The target was the DivIVA domain-containing protein from Luteipulveratus sp. YIM 133132.

Target sequence: MSLSPEDLIKVELRMGRRGDGYDEVSVDDRLDAVVTAMRASQPYQHLLDPAGLAPAGRWRRGYDRAQVDALLGRLRDEAVHPS

Starting antibody Fv, each chain numbered sequentially: VH: QVQLVQSGAEVKKPGSSVKVSCKASGGTLIVLRISWVRQAPGQGLEWMGWINPIFGTPNYAQKFQGRVIITADESSNTAYMELNSLKSEDTAVYYCAKIQTPRRIYLSLTNGGMKDIWGQGTMVTVSS VL: DIVLTQTPLSLPVSLGDQASISCRSSQSLLDDNGDNLLHWYLQKPGQSPKLLIYKGSNRASGVPDRFSGSGSGTDFTLKISRVEAEDLGVYFCSQGIEGYPHTFGAGTKLELK

The two are predicted to dock like this:
């Protein structure tokens, strides 16, 4: 049941309210780094903390914070408890 | 190639409930946003709701709020739609469907465009 | 709810004709990235719907280039440059604006004269 690189490419994230989400590019770049590390069999746990994700601009919608946090949290749990 | 396979046709009495299954094969369901759409005989398409199983919370069309329950089971790779308090006007083909919308950064990195996956449909007939 | 109004509801054609189908939305379907969240589907008799055009103008995988989508905001058009027998069926527009229930147009039946 572990998420694959392909799952991270396919996953859809809900848009948050304007001013409330994470910046779309910031999140996409982070997830791309995770996908790249997974495919290269490199460590990626350091990429799973939402710290450093830019907030969406005041007048823009970004990704919903709760969904991004939940996705990264699931990846952290899988990295600690692989099965 | 992911495929969505639905449970078989059902005949129901008014006031009863139906639960239609939608099993994914050739891939995992967990990150697929699954929509439920119905089509009464000779009529157009009517969206009922959707679920993204990884996040768990479904969204329902207001018309069906309170009568529909959409769920997904990660372990069986199956999504479900349950419609309660059936009436004759609920007679329809019920579809599950996935529309893949890759996030913007991955669209340029993949050679495939957006692609739909629809189940074969499940006829539900409500008659006394 | 966002209402999608399709015209015409029935479109009789001869093979080889150009066909044009309109979809008007009760509100703008543009998102913050400039994408129009309006999609077109074809449902052939006895089949599930299939995606033709996504985000206003992009052809889905395997869709011939005789299909084109245009328009922005509230007014959208699907064109078929030369109708073939396999194109007959019912065409639906659909929207997926975040925060609103998904809705479909009533459909346009493309049929032989």
């Amino acid at each position: 049941m572990s998420l694959s690189p392909e799952d991270l490419i396919k996953v859809e994230l809900r848009m948050g309210r304007r001013g409330d989400g994470y910046d779309e590019v910031s999140v996409d770049d982070r997830l791309d780094a995770v996908v790249t590390a997974m495919r290269a069999s490199q460590p990626y746990q350091h990429l799973l903390d939402p710290a450093g994700l830019a907030p969406a601009g005041r007048w823009r919608r970004g990704y919903d914070r709760a969904q991004v946090d939940a996705l990264l949290g699931r990846l952290r749990d899988e990295a600690v408890h692989p099965s | 190639q992911v495929q969505l396979v639905q449970s078989g046709a059902e005949v129901k009495k008014p006031g009863s409930s139906v639960k239609v299954s939608c099993k994914a094969s050739g891939g995992t369901l967990i990150v697929l946003r699954i929509s439920w759409v119905r089509q009464a005989p000779g009529q157009g398409l009517e969206w009922m709701g959707w679920i993204n199983p990884i996040f768990g919370t479904p969204n329902y069309a207001q018309k069906f709020q309170g009568r529909v329950i959409i769920t997904a089971d990660e372990s069986s790779n199956t999504a479900y739609m349950e419609l309660n308090s059936l009436k004759s006007e609920d007679t329809a083909v019920y579809y599950c469907a996935k529309i893949q919308t890759p996030r913007r950064i991955y669209l340029s990195l993949t050679n495939g465009g957006m692609k739909d996956i629809w189940g074969q449909g499940t006829m539900v007939t409500v008659s006394s | 709810d966002i209402v999608l109004t399709q015209t015409p509801l029935s479109l009789p054609v001869s093979l080889g004709d150009q066909a044009s189908i309109s979809c008007r939305s009760s509100q703008s379907l543009l998102d913050d990235n400039g994408d129009n969240l309006l999609h077109w589907y074809l449902q052939k008799p006895g089949q599930s719907p299939k995606l033709l055009i996504y985000k206003g103008s992009n052809r889905a995988s395997g869709v011939p280039d005789r299909f084109s989508g245009s328009g922005s905001g509230t007014d959208f058009t699907l064109k078929i440059s030369r109708v073939e027998a396999e194109d007959l069926g019912v065409y639906f527009c659909s929207q997926g604006i975040e925060g609103y229930p998904h809705t479909f147009g009533a459909g346009t039946k493309l049929e032989l004269k």

None of these binders was made or assayed, so every structure and outcome is a computed prediction.

## Heavy-chain position 55

The first mutation was heavy-chain Phe55 to Pro, in CDR-H2, where the ring lay against target Val11, Leu13, Gln67 and Ala70. With proline, the predicted binding fell below that of the reference, the best design so far. The mutant had no reliable pose, but proline probably could not cover this largely hydrophobic patch.

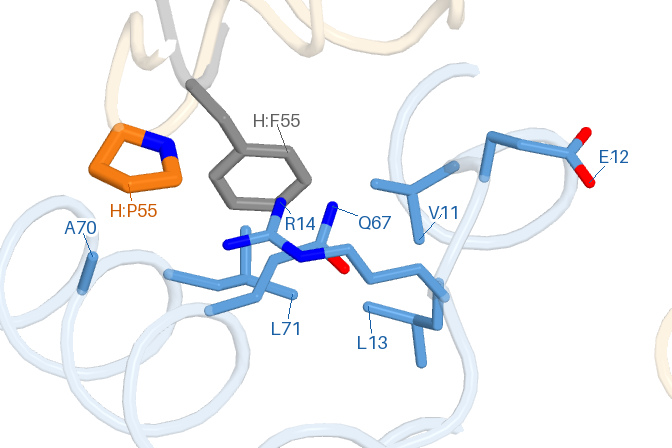
Heavy-chain Phe55 to Pro near target Val11, Leu13 and Gln67, with the old side chain gray, the new orange and target residues blue. Each close-up shows one of several predicted models, with close polar atoms joined by dashes; the text counts only contacts that most of the models share.

## Light-chain position 32

Light-chain Asp32, in CDR-L1, became Glu. The aspartate formed a salt bridge with target Arg18, packed against Arg61 and hydrogen-bonded to its backbone. The predicted effect on complex formation was negligible. Glutamate kept these contacts, suggesting that either acid suited this basic patch.

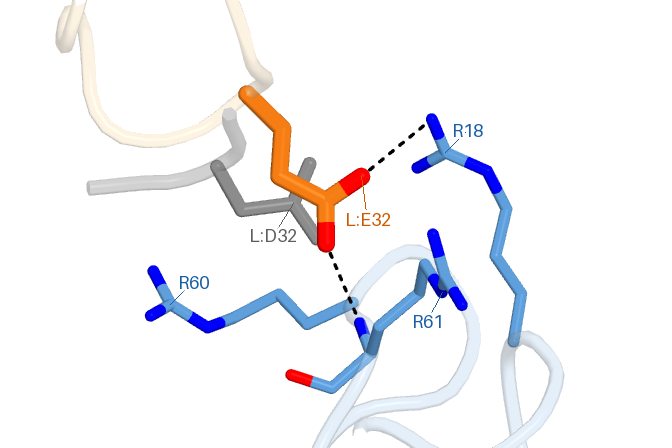
Light-chain Asp32 to Glu with target Arg18, Arg60 and Arg61.

## Heavy-chain position 98

Next came heavy-chain Lys98 to Tyr, at the base of CDR-H3, where lysine had no persistent target contact. This mutant was predicted to bind far more tightly and became the reference.

Tyrosine only grazed target Lys10. Heavy-chain Val31 gained packing against Lys10, heavy-chain Ile54 shifted from target Leu3 to Val11, and heavy-chain Arg103 lost its hydrogen bonds to the target backbone. These contacts hardly explained so large a gain; removing a positive charge near Lys10 or reseating the loop may have helped.

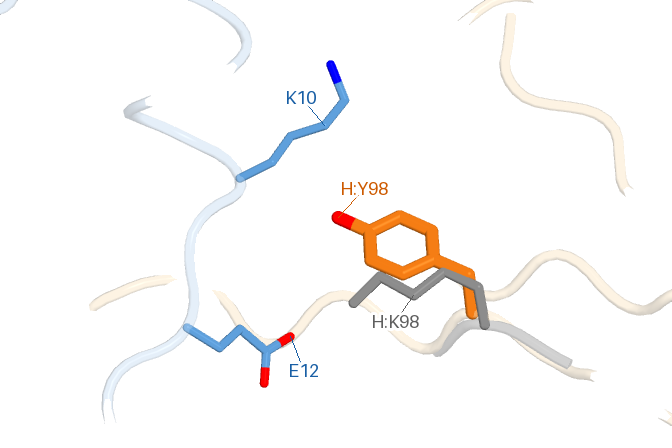
Heavy-chain Lys98 to Tyr with target Lys10 and Glu12.

## Heavy-chain position 28

Heavy-chain Thr28, which rested against target Met1 from CDR-H1, became Asn. I'd call this a winner for predicted binding, and it was carried forward. Asparagine packed against target Asp7 and hydrogen-bonded to it. The amide's fit to that carboxylate apparently outweighed losses elsewhere, including the salt bridge from heavy-chain Glu74 to target Arg74.

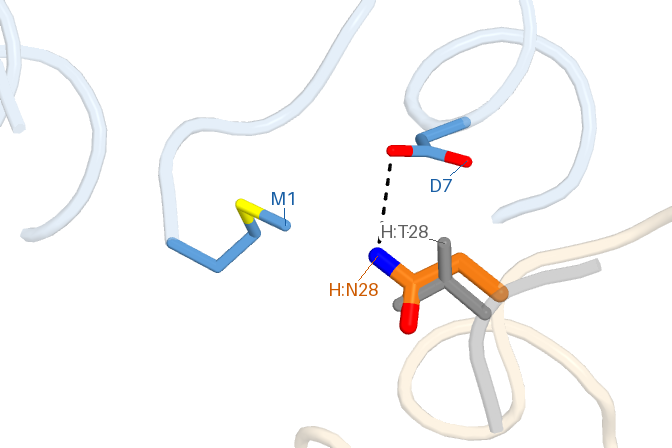
Heavy-chain Thr28 to Asn with target Met1 and Asp7.

## Light-chain positions 32, 33 and 98

This mutant combined light-chain Asp32 to Glu, Asn33 to Trp and Glu98 to Gln. On the target, these had respectively engaged Arg18, Arg60 and Arg61; hydrogen-bonded to Glu24 and Arg60; and packed against Met15. Together, the mutations ranked below the reference in predicted binding.

Glutamate kept the Arg18 salt bridge and glutamine added a hydrogen bond to the Met15 backbone, but tryptophan merely leaned on Arg60. Losing asparagine's hydrogen bonds was a plausible cost, though that mutation was never isolated.

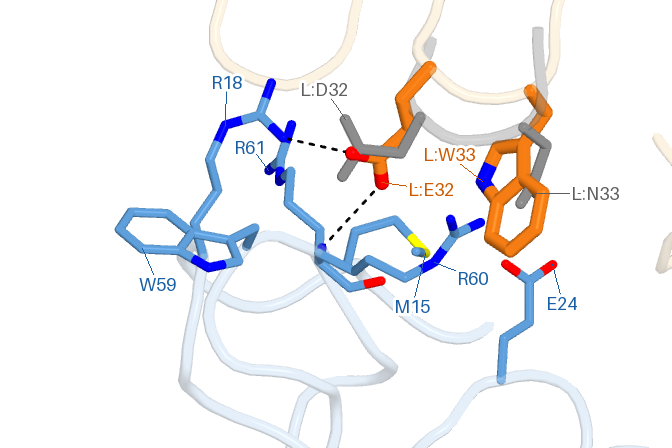
Light-chain Asp32 to Glu and Asn33 to Trp with target Arg18, Glu24, Arg60 and Arg61.

## Heavy-chain positions 55, 104 and 105

Heavy-chain Phe55 to Tyr came with Arg104 to Ala and Ile105 to Val. Phenylalanine covered target Val11, Leu13, Gln67 and Leu71, while the other two brushed target Asp28. The predicted consequence was a large loss of binding.

Tyrosine left Val11, Leu13 and Leu71 and hydrogen-bonded to the target Glu12 backbone, which heavy-chain Asn52 released. Neither shortened residue held on to the target. The hydroxyl may have pulled the ring off its hydrophobic seat, but any of the three could have contributed.

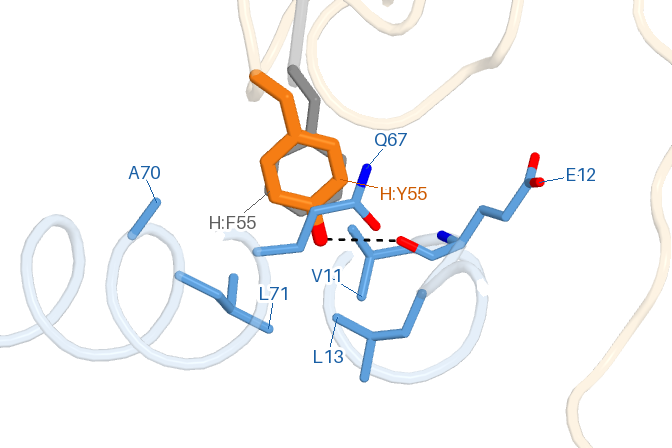
Heavy-chain Phe55 to Tyr with target Val11, Glu12, Leu13 and Gln67.

## Heavy-chain position 32

Heavy-chain Leu32 to Tyr replaced a CDR-H1 residue that just reached target Lys10. The resulting antibody was modelled as a looser binder than the reference. Tyrosine packed more fully against Lys10, so the contacts did not explain the loss; perhaps its bulk strained the loop.

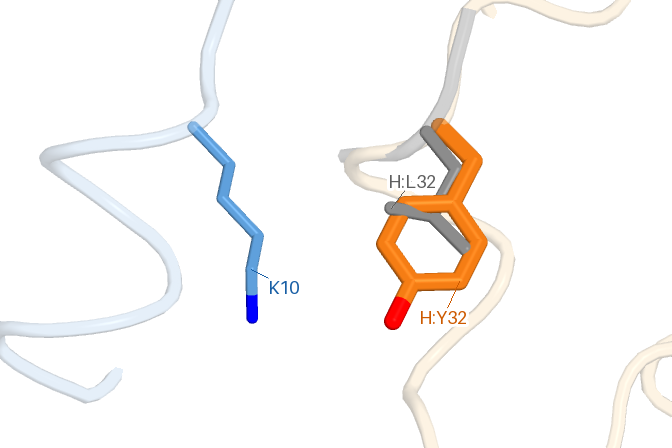
Heavy-chain Leu32 to Tyr beside target Lys10.

## Heavy-chain positions 33, 105 and 106

Here heavy-chain Arg33 became Tyr, Ile105 became Tyr and Tyr106 became His. Arginine packed against target Glu12, isoleucine skimmed target Asp28, and position 106 had no lasting contact. I'd call the combination a heavy loser for predicted binding.

Heavy-chain Tyr33 reached target Glu12, Arg14 and Gln67, and heavy-chain Tyr105 spread over target Glu24, Val25 and Asp28, with histidine making only glancing contacts. However, heavy-chain Thr101 lost its backbone hydrogen bond to Glu12. The added surface possibly came at the expense of that anchor.

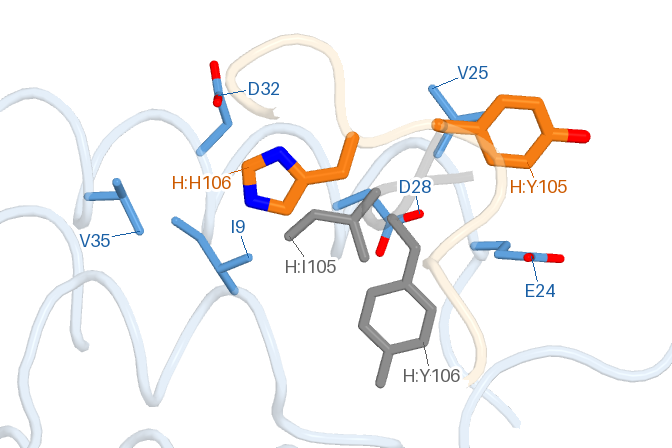
Heavy-chain Tyr106 to His and Ile105 to Tyr near target Glu24, Asp28 and Asp32, with the old binder superposed on the new pose.

## Heavy-chain position 106, arginine

Heavy-chain Tyr106, still free of the target, became Arg. With this mutation, the predicted binding stayed level with the reference. Arginine found no stable partner either, despite the acidic target residues nearby.

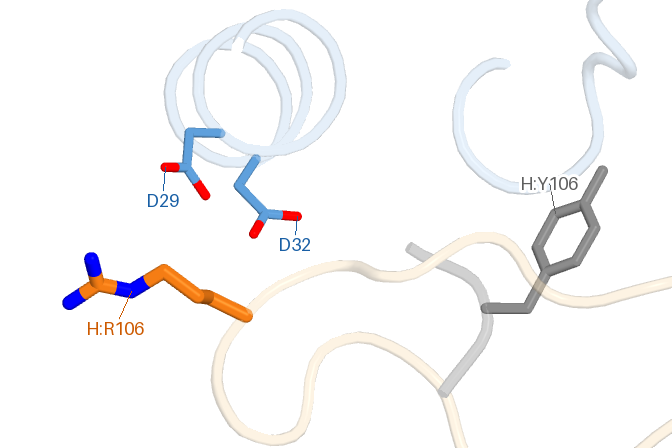
Heavy-chain Tyr106 to Arg near target Asp29 and Asp32, with the old binder overlaid on the new pose.

## Heavy-chain position 106, glutamate

The same unengaged heavy-chain Tyr106 then became Glu. This made no real difference to predicted complex formation. Glutamate only brushed target Asp32, and tolerance of opposite charges suggested that this side chain mostly faced solvent.

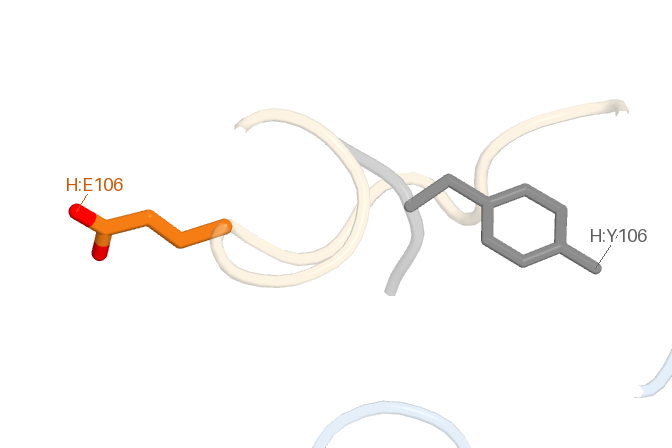
Heavy-chain Tyr106 to Glu, with the old binder overlaid on the new pose and no target residue close enough to draw.

## Heavy-chain position 108

Heavy-chain Ser108 to Thr altered another CDR-H3 residue without a firm target contact. The mutant was computed to bind about as tightly as the reference. Threonine grazed target Asp32, presumably too lightly to matter.

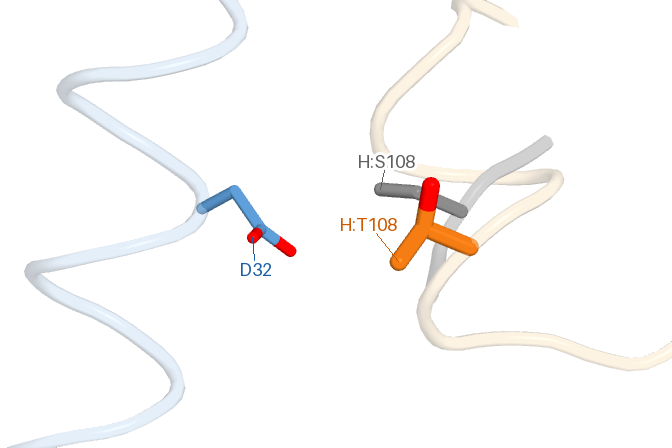
Heavy-chain Ser108 to Thr beside target Asp32.

## Heavy-chain positions 103, 106 and 109

This mutant joined heavy-chain Arg103 to Lys, Tyr106 to Gly and Leu109 to Gly. Arginine had just reached target Tyr63, tyrosine was unengaged, and leucine lay against target Ile9 and Asp32. I'd call the set a winner for predicted binding, and all three entered the reference.

Lysine packed against target Ile9 and Lys10, hydrogen-bonded to the Val11 backbone and formed a salt bridge with Glu12. Heavy-chain Thr101 added contacts with Glu12, and heavy-chain Arg104 paired with target Asp28. The glycines, themselves scarcely in contact, may have let the loop settle, but no single mutation could be credited.

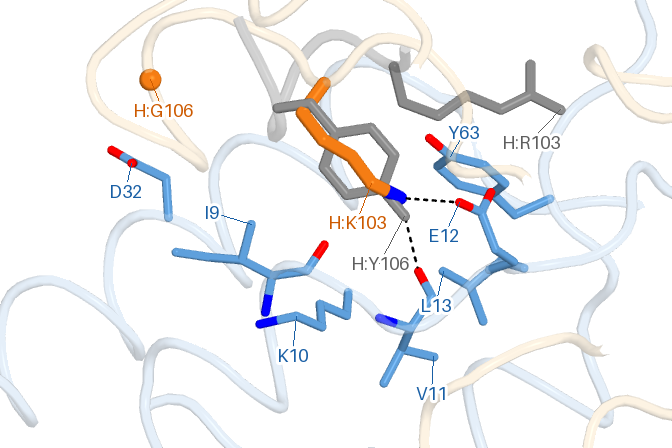
Heavy-chain Arg103 to Lys and Tyr106 to Gly with target Ile9, Lys10, Val11, Glu12 and Asp32.

## Heavy-chain position 100

Heavy-chain Gln100, in light contact with target Ile9, Lys10 and Glu12, became Phe. With phenylalanine, the binder ranked below the reference in predicted affinity. The ring packed against Ile9 and Lys10, but heavy-chain Thr101 lost a hydrogen bond to Glu12, and heavy-chain Lys103 lost its salt bridge there. The bulkier residue probably displaced these neighbours.

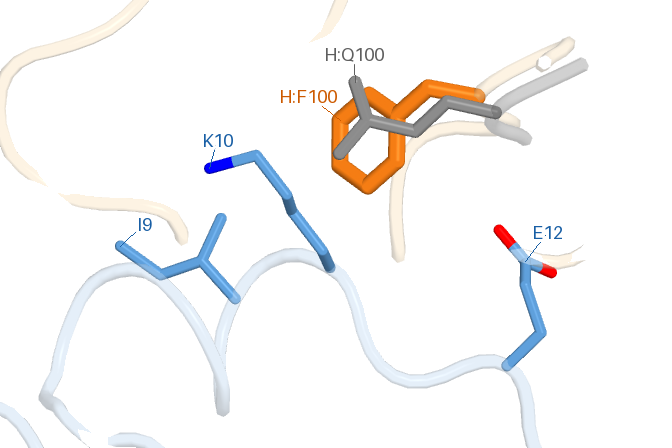
Heavy-chain Gln100 to Phe with target Ile9, Lys10 and Glu12.

## Heavy-chain positions 33, 99 and 101

Heavy-chain Arg33 to Tyr was combined with Ile99 to Arg and Thr101 to Asn. All three original residues met target Glu12: arginine by a salt bridge, isoleucine marginally, and threonine by hydrogen bonds and packing. The predicted result was a steep drop in binding.

Tyrosine touched target Glu12, Arg14 and Gln67 but could not replace the salt bridge. The new arginine and asparagine only skimmed Glu12, and heavy-chain Asn52 let go of its backbone. Dismantling this network was the likeliest cause, though the individual contributions remained unresolved.

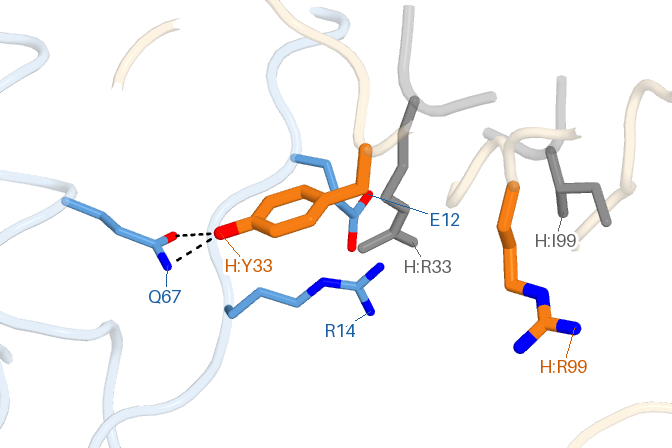
Heavy-chain Arg33 to Tyr and Ile99 to Arg with target Glu12, Arg14 and Gln67.

## Heavy-chain position 107

Heavy-chain Leu107, at the edge of target Asp32, became Met. The modelled affinity was essentially unchanged. Methionine made no lasting contact, consistent with a peripheral position.

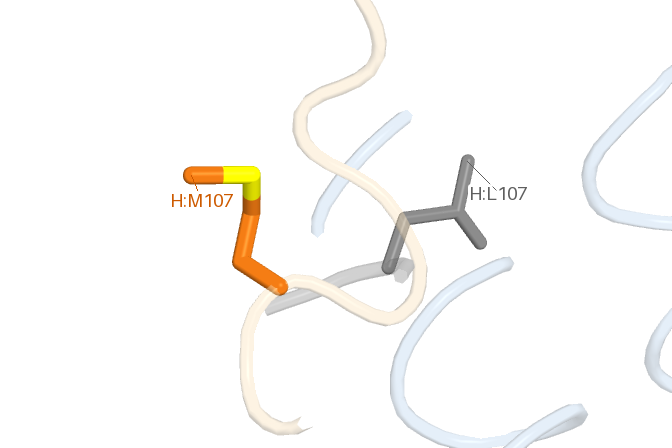
Heavy-chain Leu107 to Met, with the old binder overlaid on the new pose and no target residue within drawing range.

## What the predictions favored

The best design carried heavy-chain Thr28 to Asn, Lys98 to Tyr, Arg103 to Lys, Tyr106 to Gly and Leu109 to Gly. It had a confidently modelled interface and was predicted to bind far better than the start.

Final sequence: VH: QVQLVQSGAEVKKPGSSVKVSCKASGGNLIVLRISWVRQAPGQGLEWMGWINPIFGTPNYAQKFQGRVIITADESSNTAYMELNSLKSEDTAVYYCAYIQTPKRIGLSGTNGGMKDIWGQGTMVTVSS VL: DIVLTQTPLSLPVSLGDQASISCRSSQSLLDDNGDNLLHWYLQKPGQSPKLLIYKGSNRASGVPDRFSGSGSGTDFTLKISRVEAEDLGVYFCSQGIEGYPHTFGAGTKLELK

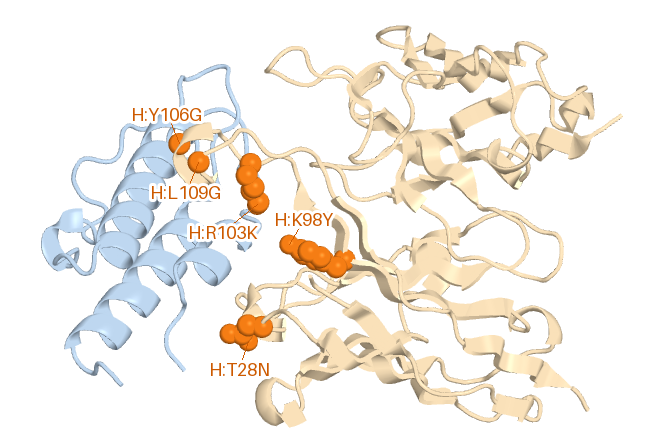
The final complex, with the target pale blue, the binder pale orange and mutated side chains as orange spheres.

The predictions favored surrounding target Glu12 with positive charges at heavy-chain 33 and 103 and hydrogen-bonding residues at heavy-chain 52 and 101. Beside it, the surface around target Val11 and Leu13 suited hydrophobic heavy-chain Val31, Ile54 and Phe55. Heavy-chain Asn28 and Arg104 complemented target Asp7 and Asp28, while heavy-chain Tyr98 gave the largest predicted gain with little direct contact. The target's Arg18, Arg60 and Arg61 suited an acid at light-chain 32 and a small polar residue at light-chain 33.

Heavy-chain 106 to 108 tolerated the single mutations tried. The predictions argued against proline at heavy-chain 55, the aromatic replacements at heavy-chain 32 and 100, and combinations that traded the polar contacts around target Glu12 for extra packing.